# Changing a minibinder for a Kytococcus acyl dehydratase

The target is an acyl dehydratase from Kytococcus: MTPQDTPAASPGTLAERVSGRRWTLSDPYQVARPAIRDFARAVGATHPLHHHVESAVAAGYGDLVAPPTFVVKVTQAADFLMLADPDLGIRLQNVVHGAQAFTHERPVVAGDELTATTEVTSAKMVGTTCMLSLSTQVRDAADELVATGTSTLVIATTPEPAPEGAGSAPDAAPAAGKDA

The starting minibinder is: MPETIPGEPRNIRAPAWETRALQFYFLAYAAAAARGEDPTEVADTDPDAWDRIVRAAAERPLEGLSVEIRYID

In silico complex, binder last:
Amino acid sequence: MTPQDTPAASPGTLAERVSGRRWTLSDPYQVARPAIRDFARAVGATHPLHHHVESAVAAGYGDLVAPPTFVVKVTQAADFLMLADPDLGIRLQNVVHGAQAFTHERPVVAGDELTATTEVTSAKMVGTTCMLSLSTQVRDAADELVATGTSTLVIATTPEPAPEGAGSAPDAAPAAGKDA
Amino acid sequence: MPETIPGEPRNIRAPAWETRALQFYFLAYAAAAARGEDPTEVADTDPDAWDRIVRAAAERPLEGLSVEIRYID
């Protein structure tokens, strides 16, 4: 679809409601050694940097090093503030997580206190589907950027037309998006 | 599956099972939020929670999600 030729979106499309908005975690996440070790074991990250403090210190880090996907704990928490925002009306069963990237300025280590802010960097309606791109900045207690998560979400929205029996009969199937 | 090593600037695609685990973490997160619980504690208070998430992800067909990882010095 050509963005310039799309009819003007009505006030209240998901893409309009979400644009220019930001969501910030209210409490920092405390990065602890057991959380790092448990995550690393579960994802098969066997490098000594994730398991042995002495190895991490010998390599020049202040403490255990988190695997690179570990930051999902904070980026997704911030992203979820957006997804759960009542002004947006998002139904989680209609959300597909399309792409994810993490860019680290430095590795996360045990002892870090992390907060995150999600913003929408792109939002487009394609029919009743909203294509969102999110950027989530992760910062430490000194307010220094540690990592940036980027996500692509595909969100089916429910058409506004009244349900059957209101004098209008849209083609939408009942319970759309529940079929496997 | 190759392990991503911090400190080297490169683009690395996460293995498929780790990618699926991130999708299942999203679902576990949503369930905690629906119960009014702190979602960031989903895996911190149960040492086996990530094992369950990863195992569940391994049994599911991959949906085409990719995860890129980069370190910038």
């Amino acid at each position: 679809m050509t963005p310039q030729d799309t009819p003007a979106a009505s006030p209240g499309t998901l893409a309009e409601r979400v644009s220019g908005r930001r969501w910030t975690l209210s409490d920092p996440y405390q990065v602890a050694r057991p959380a790092i070790r448990d995550f690393a074991r579960a994802v098969g990250a066997t490098h000594p940097l994730h398991h042995h403090v002495e190895s991490a210190v010998a390599a020049g880090y202040g403490d255990l090093v988190a695997p690179p996907t570990f930051v999902v704990k904070v980026t997704q928490a911030a992203d979820f503030l957006m997804l759960a925002d009542p002004d947006l009306g998002i139904r989680l069963q209609n959300v597909v997580h399309g792409a994810q990237a993490f860019t680290h300025e430095r590795p996360v280590v045990a002892g870090d206190e992390l907060t995150a802010t999600t913003e929408v960097t792109s939002a487009k309606m394609v029919g009743t589907t909203c294509m969102l791109s999110l950027s989530t900045q992760v910062r430490d207690a000194a307010d220094e950027l540690v990592a940036t998560g980027t996500s692509t979400l595909v969100i089916a929205t429910t058409p506004e037309p009244a349900p059957e029996g209101a004098g209008s009969a849209p083609d939408a199937a009942p319970a759309a998006g529940k079929d496997a | 599956m190759p392990e991503t090593i911090p400190g080297e600037p490169r683009n690395i695609r996460a293995p498929a099972w780790e990618t699926r685990a991130l999708q299942f973490y999203f679902l576990a997160y949503a369930a905690a939020a629906a119960r009014g619980e702190d979602p960031t504690e989903v895996a911190d208070t149960d040492p086996d929670a990530w094992d369950r998430i990863v195992r569940a992800a391994a049994e599911r067909p991959l949906e085409g999600l990719s995860v890129e990882i980069r370190y910038i010095d």

All structures and binding effects described here are computed predictions, not measurements.

## E3I and Y71I

The first step puts isoleucine in place of binder E3, in a loop, and Y71, in the second strand. Their contacts are unknown because the starting design cannot be placed reliably on the target. Is the variant a stronger or weaker candidate?

Weaker, by prediction. Its placement is also uncertain, so contacts offer no explanation. The start remains the working design.

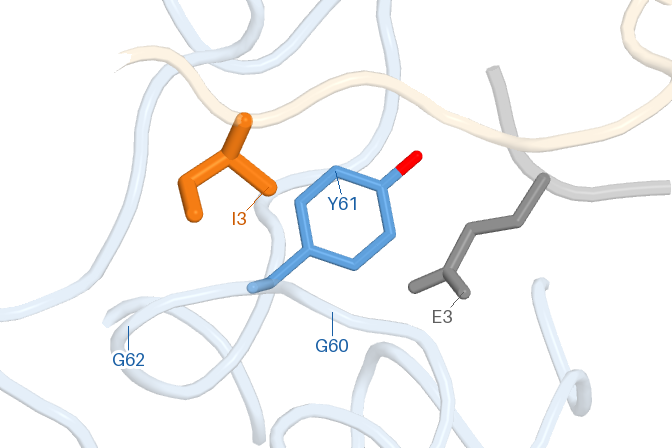
E3I near target G60, Y61 and G62, with the old binder overlaid on the new pose, the old side chain gray, the new one orange and target residues blue. Here and below, any dashes link polar atoms that lie close in one sampled model; a bond that most other predictions lack is treated as absent in the text.

## E3R and A21V

Binder E3 now becomes arginine, and A21 in the first helix, also without known contacts, becomes valine. True or false: this variant binds less tightly?

False: predicted binding is far tighter, and both changes are kept. The binder now has a defined position, where R3 hydrogen-bonds to the backbone of target E105 and V21 rests against target A42 and V43. Valine plausibly fills this hydrophobic patch better than alanine, though either change could be responsible.

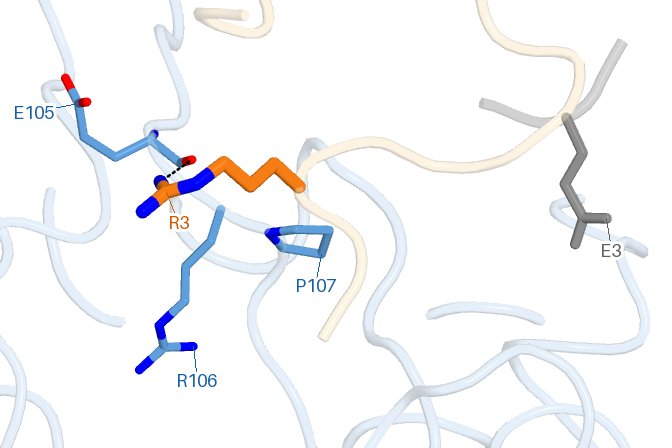
E3R near target E105, R106 and P107, with the old binder overlaid on the new pose.

## R70Y and I72K

Binder R70, in the second strand, pairs its backbone with target F102 and H104 and touches T103. The binder's loop residue I72 pairs with target H104 and touches T103 and E105. Are tyrosine and lysine beneficial here?

No, they appear inconsequential and are dropped. Y70 adds contact with target A101, while K72 forms a salt bridge with target E105 and leaves T103. The backbone hydrogen bonds survive, which may be what matters.

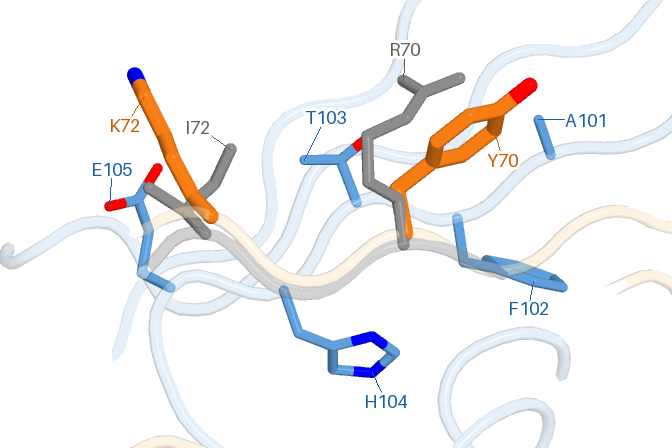
R70Y and I72K beside target A101 through E105.

## P2R, T4P, I5E and V21A

In the binder's opening loop, P2 touches target G60 and Y61, T4 makes a backbone hydrogen bond to target Y61, and I5 meets target V65 and P107. All three change, while binder V21, against target A42 and V43, returns to alanine. The claim is that this binds better: agree or disagree?

Disagree: it is predicted to bind far worse and is rejected. No reliable placement remains. Losing hydrophobic contacts at two sites is a likely cause, but no single change can be blamed.

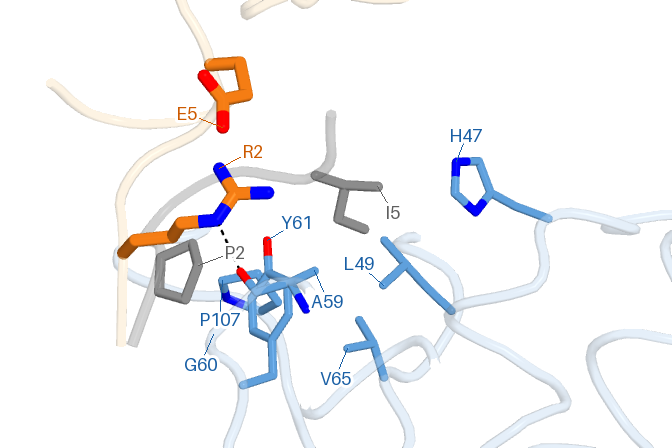
P2R and I5E near target G60, Y61, V65 and P107.

## W17N and E68L

Binder W17, in the first helix, hydrogen-bonds to the backbone of target A42 and leans on V43. The binder's strand residue E68 pairs with target Q100 and F102. With asparagine and leucine here, does binding drop?

Yes, predicted binding drops sharply, so the working design stays. The variant has no dependable position. Leucine can still make backbone bonds, whereas asparagine cannot replace tryptophan's broad ring, making W17N the likelier, though unproven, cause.

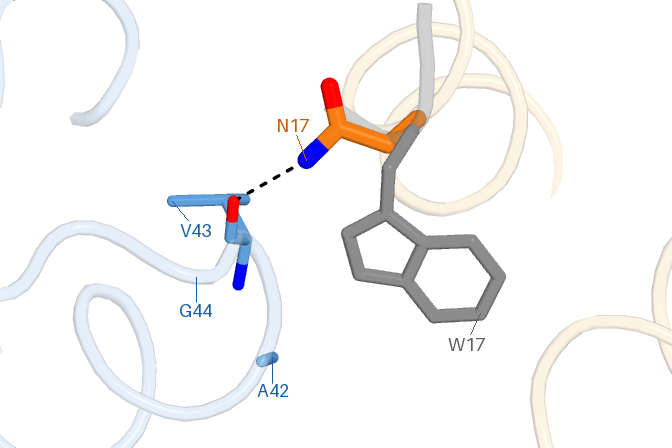
W17N beside target A42, V43 and G44.

## A43Y and I72V

Binder A43, in the second helix, only grazes target K73 and becomes tyrosine. Binder I72, lying along target T103 to E105, shortens to valine. Is this an upgrade?

Yes, it is a predicted upgrade, and both changes carry forward. Y43 still only grazes target K73, and binder V72 keeps target H104 and E105 but loses T103. Elsewhere, binder T40 reaches target Y29, while binder A33 leaves target F80. These shifts do not clearly explain the gain.

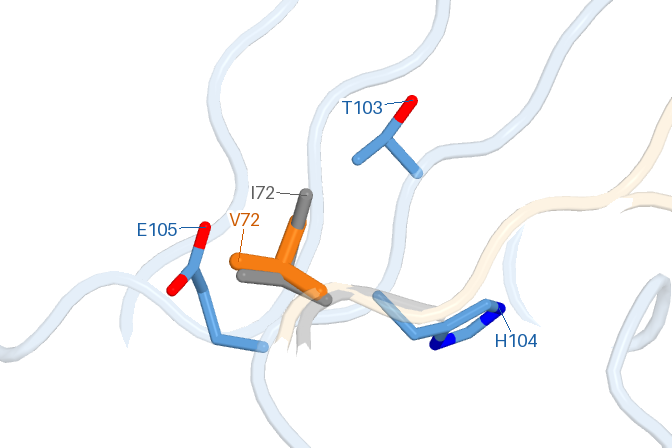
I72V beside target T103, H104 and E105.

## I12F

Binder I12, in the first strand, has no consistent target contact. Does phenylalanine make a stronger or weaker candidate?

Stronger, the prediction says, and F12 joins the working design. The ring merely brushes target P68, and binder I5 loses target P107. Better packing within the binder is possible, but the interface gives no clear reason.

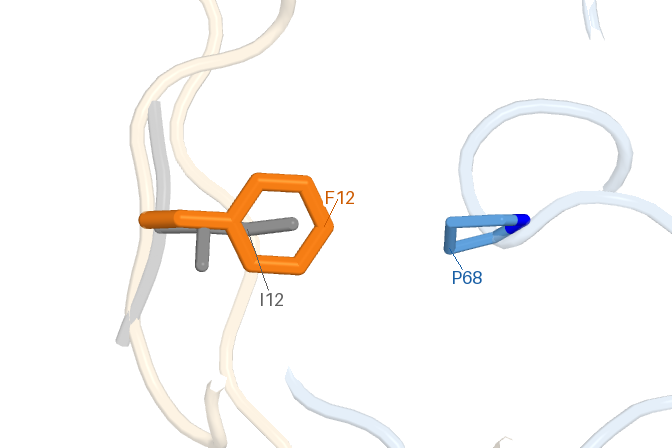
I12F near target P68.

## Y29E

Binder Y29, in the first helix, covers target Q76, A77 and F80. True or false: glutamate here loosens binding?

False: modelled binding is roughly equal, and tyrosine stays. E29 loses target A77 but still touches Q76 and F80. Its new hydrogen bond to target Q76 may offset the missing ring.

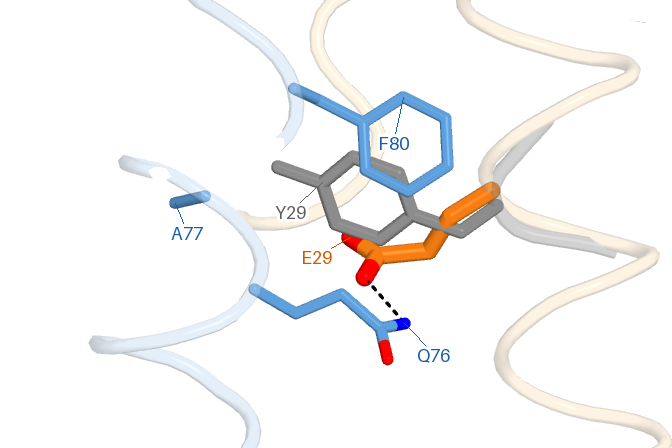
Y29E beside target Q76, A77 and F80.

## F26V

Binder F26, on the same helix, nestles among target Q76, F80, V95, H97 and L153. Is the smaller valine beneficial?

No, its computed effect is negligible, and it is not adopted. V26 keeps only target Q76. Other contacts come and go, with binder L22 and A33 reaching target V72 and F80, respectively, so repacking may compensate.

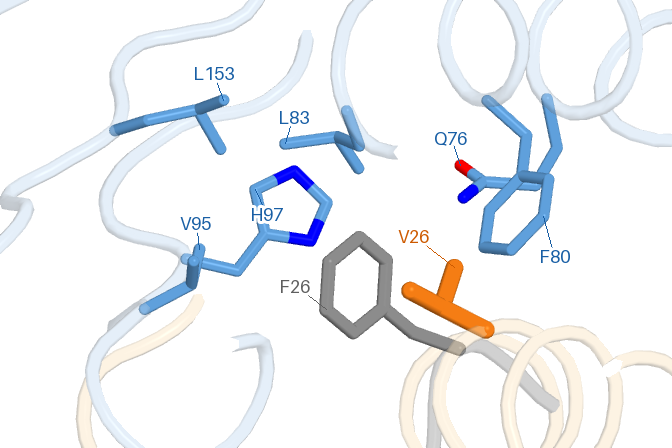
F26V among target Q76, F80, L83, V95, H97 and L153.

## Y29H and L65Q

Binder Y29, over target Q76, A77 and F80, becomes histidine. The binder's loop residue L65, against target H97 and A99, becomes glutamine. Would you agree that this is a better binder?

The prediction disagrees, rating it about equal, and neither change is kept. H29 retains tyrosine's partners and hydrogen-bonds to target Q76. Q65 bonds to the backbone of target H97 and touches G98. New polar bonds may balance lost hydrophobic contact.

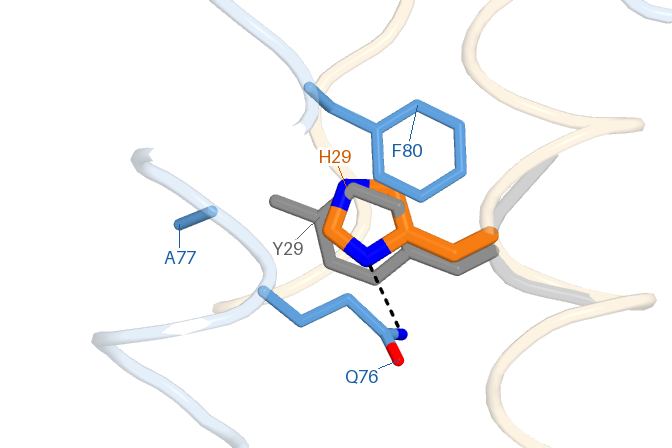
Y29H beside target Q76, A77 and F80.

## E8H, Y25R, F26Y and W50F

The binder's loop residue E8 skims target P68. In its first helix, Y25 lies against target V72, K73 and Q76, and F26 fills the pocket around target F80. Its third helix sets W50 on target F39 and A42. Does changing all four reduce binding?

Yes, predicted binding falls steeply, with no trustworthy placement, and the variant is discarded. Added charge at 25, a buried hydroxyl at 26 or a smaller ring at 50 could each disrupt packing, but the four changes cannot be separated.

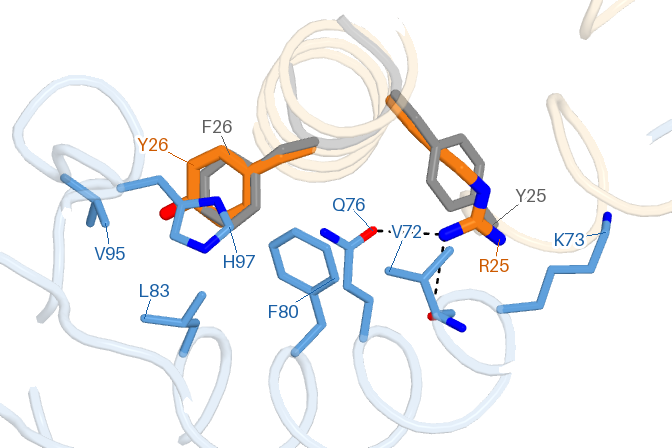
F26Y and Y25R near target V72, K73, Q76, F80 and H97.

## T4I and E68Y

Binder T4 makes a backbone hydrogen bond to target Y61, while binder E68 pairs with target Q100 and F102 and touches A101. Are isoleucine and tyrosine an upgrade?

No, they are a predicted sideways move and are left out. I4 meets target P68 and P107, but binder M1 and P2 lose contacts, perhaps cancelling any benefit. Y68 keeps glutamate's interactions.

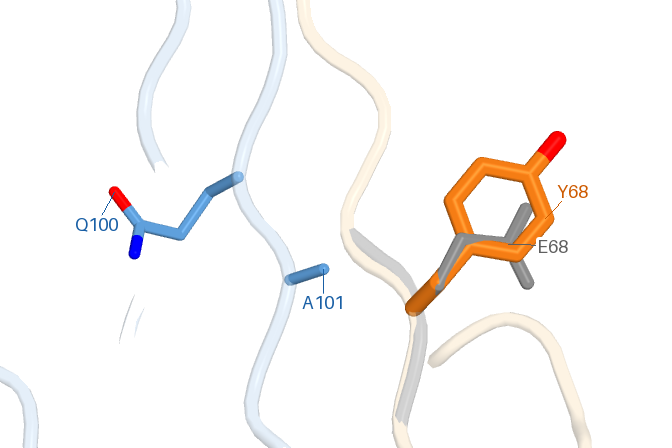
E68Y beside target Q100 and A101.

## E68W

Binder E68, still alongside target Q100 to F102, now changes alone. Does tryptophan give a stronger or weaker candidate?

Neither: it is modelled as equivalent, and glutamate remains. W68 loses target A101 but preserves the backbone pairing, suggesting that the side chain matters little here.

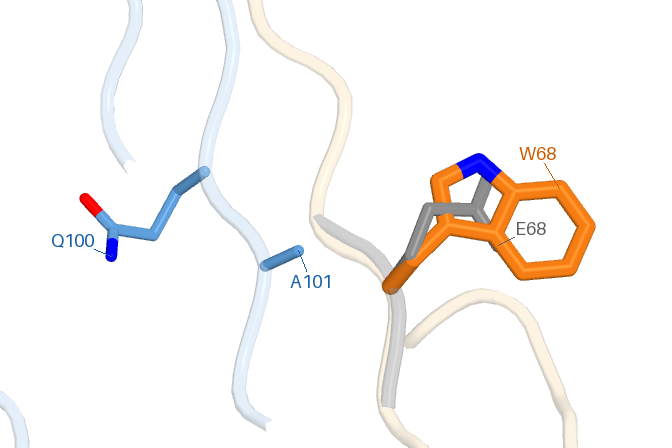
E68W beside target Q100 and A101.

## A34M and V54R

Binder A34, in the first helix, just reaches target L92, and binder V54, in the third, rests on target A42. True or false: methionine and arginine weaken binding?

False: expected binding is about the same, and the working design stands. M34 presses against target L92, R54 retains target A42, and binder I5 gains target H47. The longer, flexible side chains apparently add little.

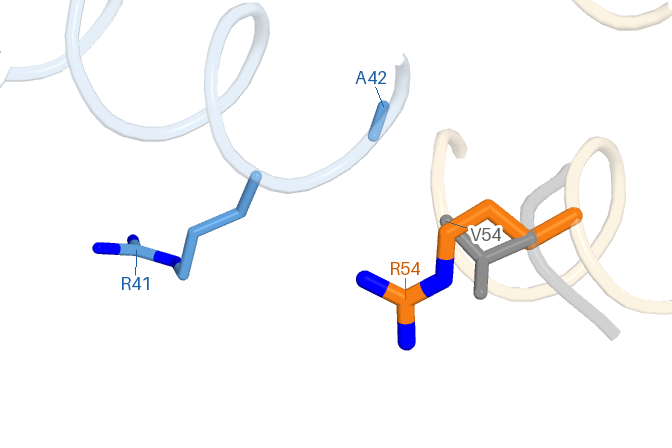
V54R beside target R41 and A42.

## F24Q, A33L, G64N and L65F

In the binder's first helix, F24 has no lasting target contact and A33 brushes target L92. In a binder loop, G64 grazes target G98 and L65 touches target H97 and A99. Changing all four gives a better binder: agree or disagree?

Agree: predicted binding improves, and all four are kept. L33 settles against target F80 and L92, F65 spans target H97 to Q100, and binder L22 gains target V72. Q24 stays clear, while N64 only skims target H97 and G98. Broader hydrophobic coverage is a reasonable explanation, though no change is tested alone.

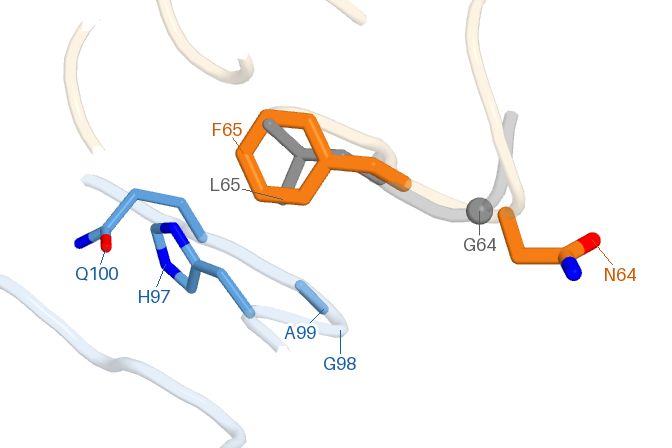
L65F and G64N beside target H97 through Q100.

## What this target wants from a binder

The best design carries E3R, I12F, A21V, F24Q, A33L, A43Y, G64N, L65F and I72V, and is predicted to bind far better than the start: MPRTIPGEPRNFRAPAWETRVLQQYFLAYAAALARGEDPTEVYDTDPDAWDRIVRAAAERPLENFSVEIRYVD

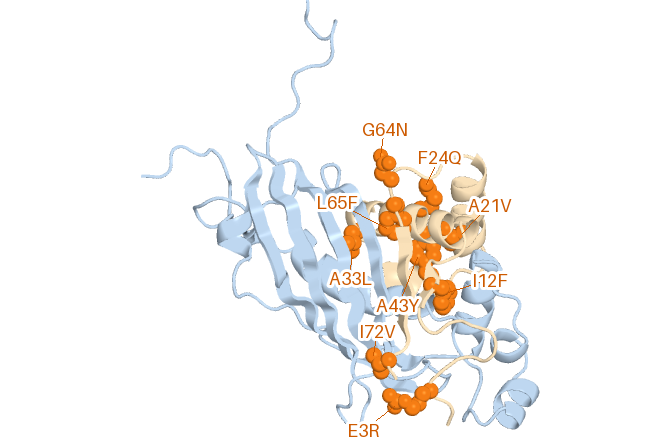
The whole complex, with the target pale blue, the binder pale orange and side chains that differ from the start as orange spheres.

The predictions favor a binder strand paired with target Q100, F102 and H104 through the backbones of binder residues 66, 68, 70 and 72. Side chains there have latitude: aromatics at 68, or tyrosine at 70 with lysine at 72, make little difference.

They also favor hydrophobic cover for the target's helices. Binder W17, V21 and W50 cover target F39, A42 and V43, while binder Y25, F26, Y29 and L33 cover the surface from target V72 to F80. Position 26 tolerates valine, and 29 accepts polar residues that hydrogen-bond to target Q76. In the binder's loops, the favored design has nonpolar P2 and I5, a hydrogen-bonding R3 and an aromatic F65.

The changes to avoid are combinations that put polar or charged residues at binder positions 2, 5, 17 or 25, or shrink 21 or 50. These accompany the largest predicted losses, although each one's share is unresolved.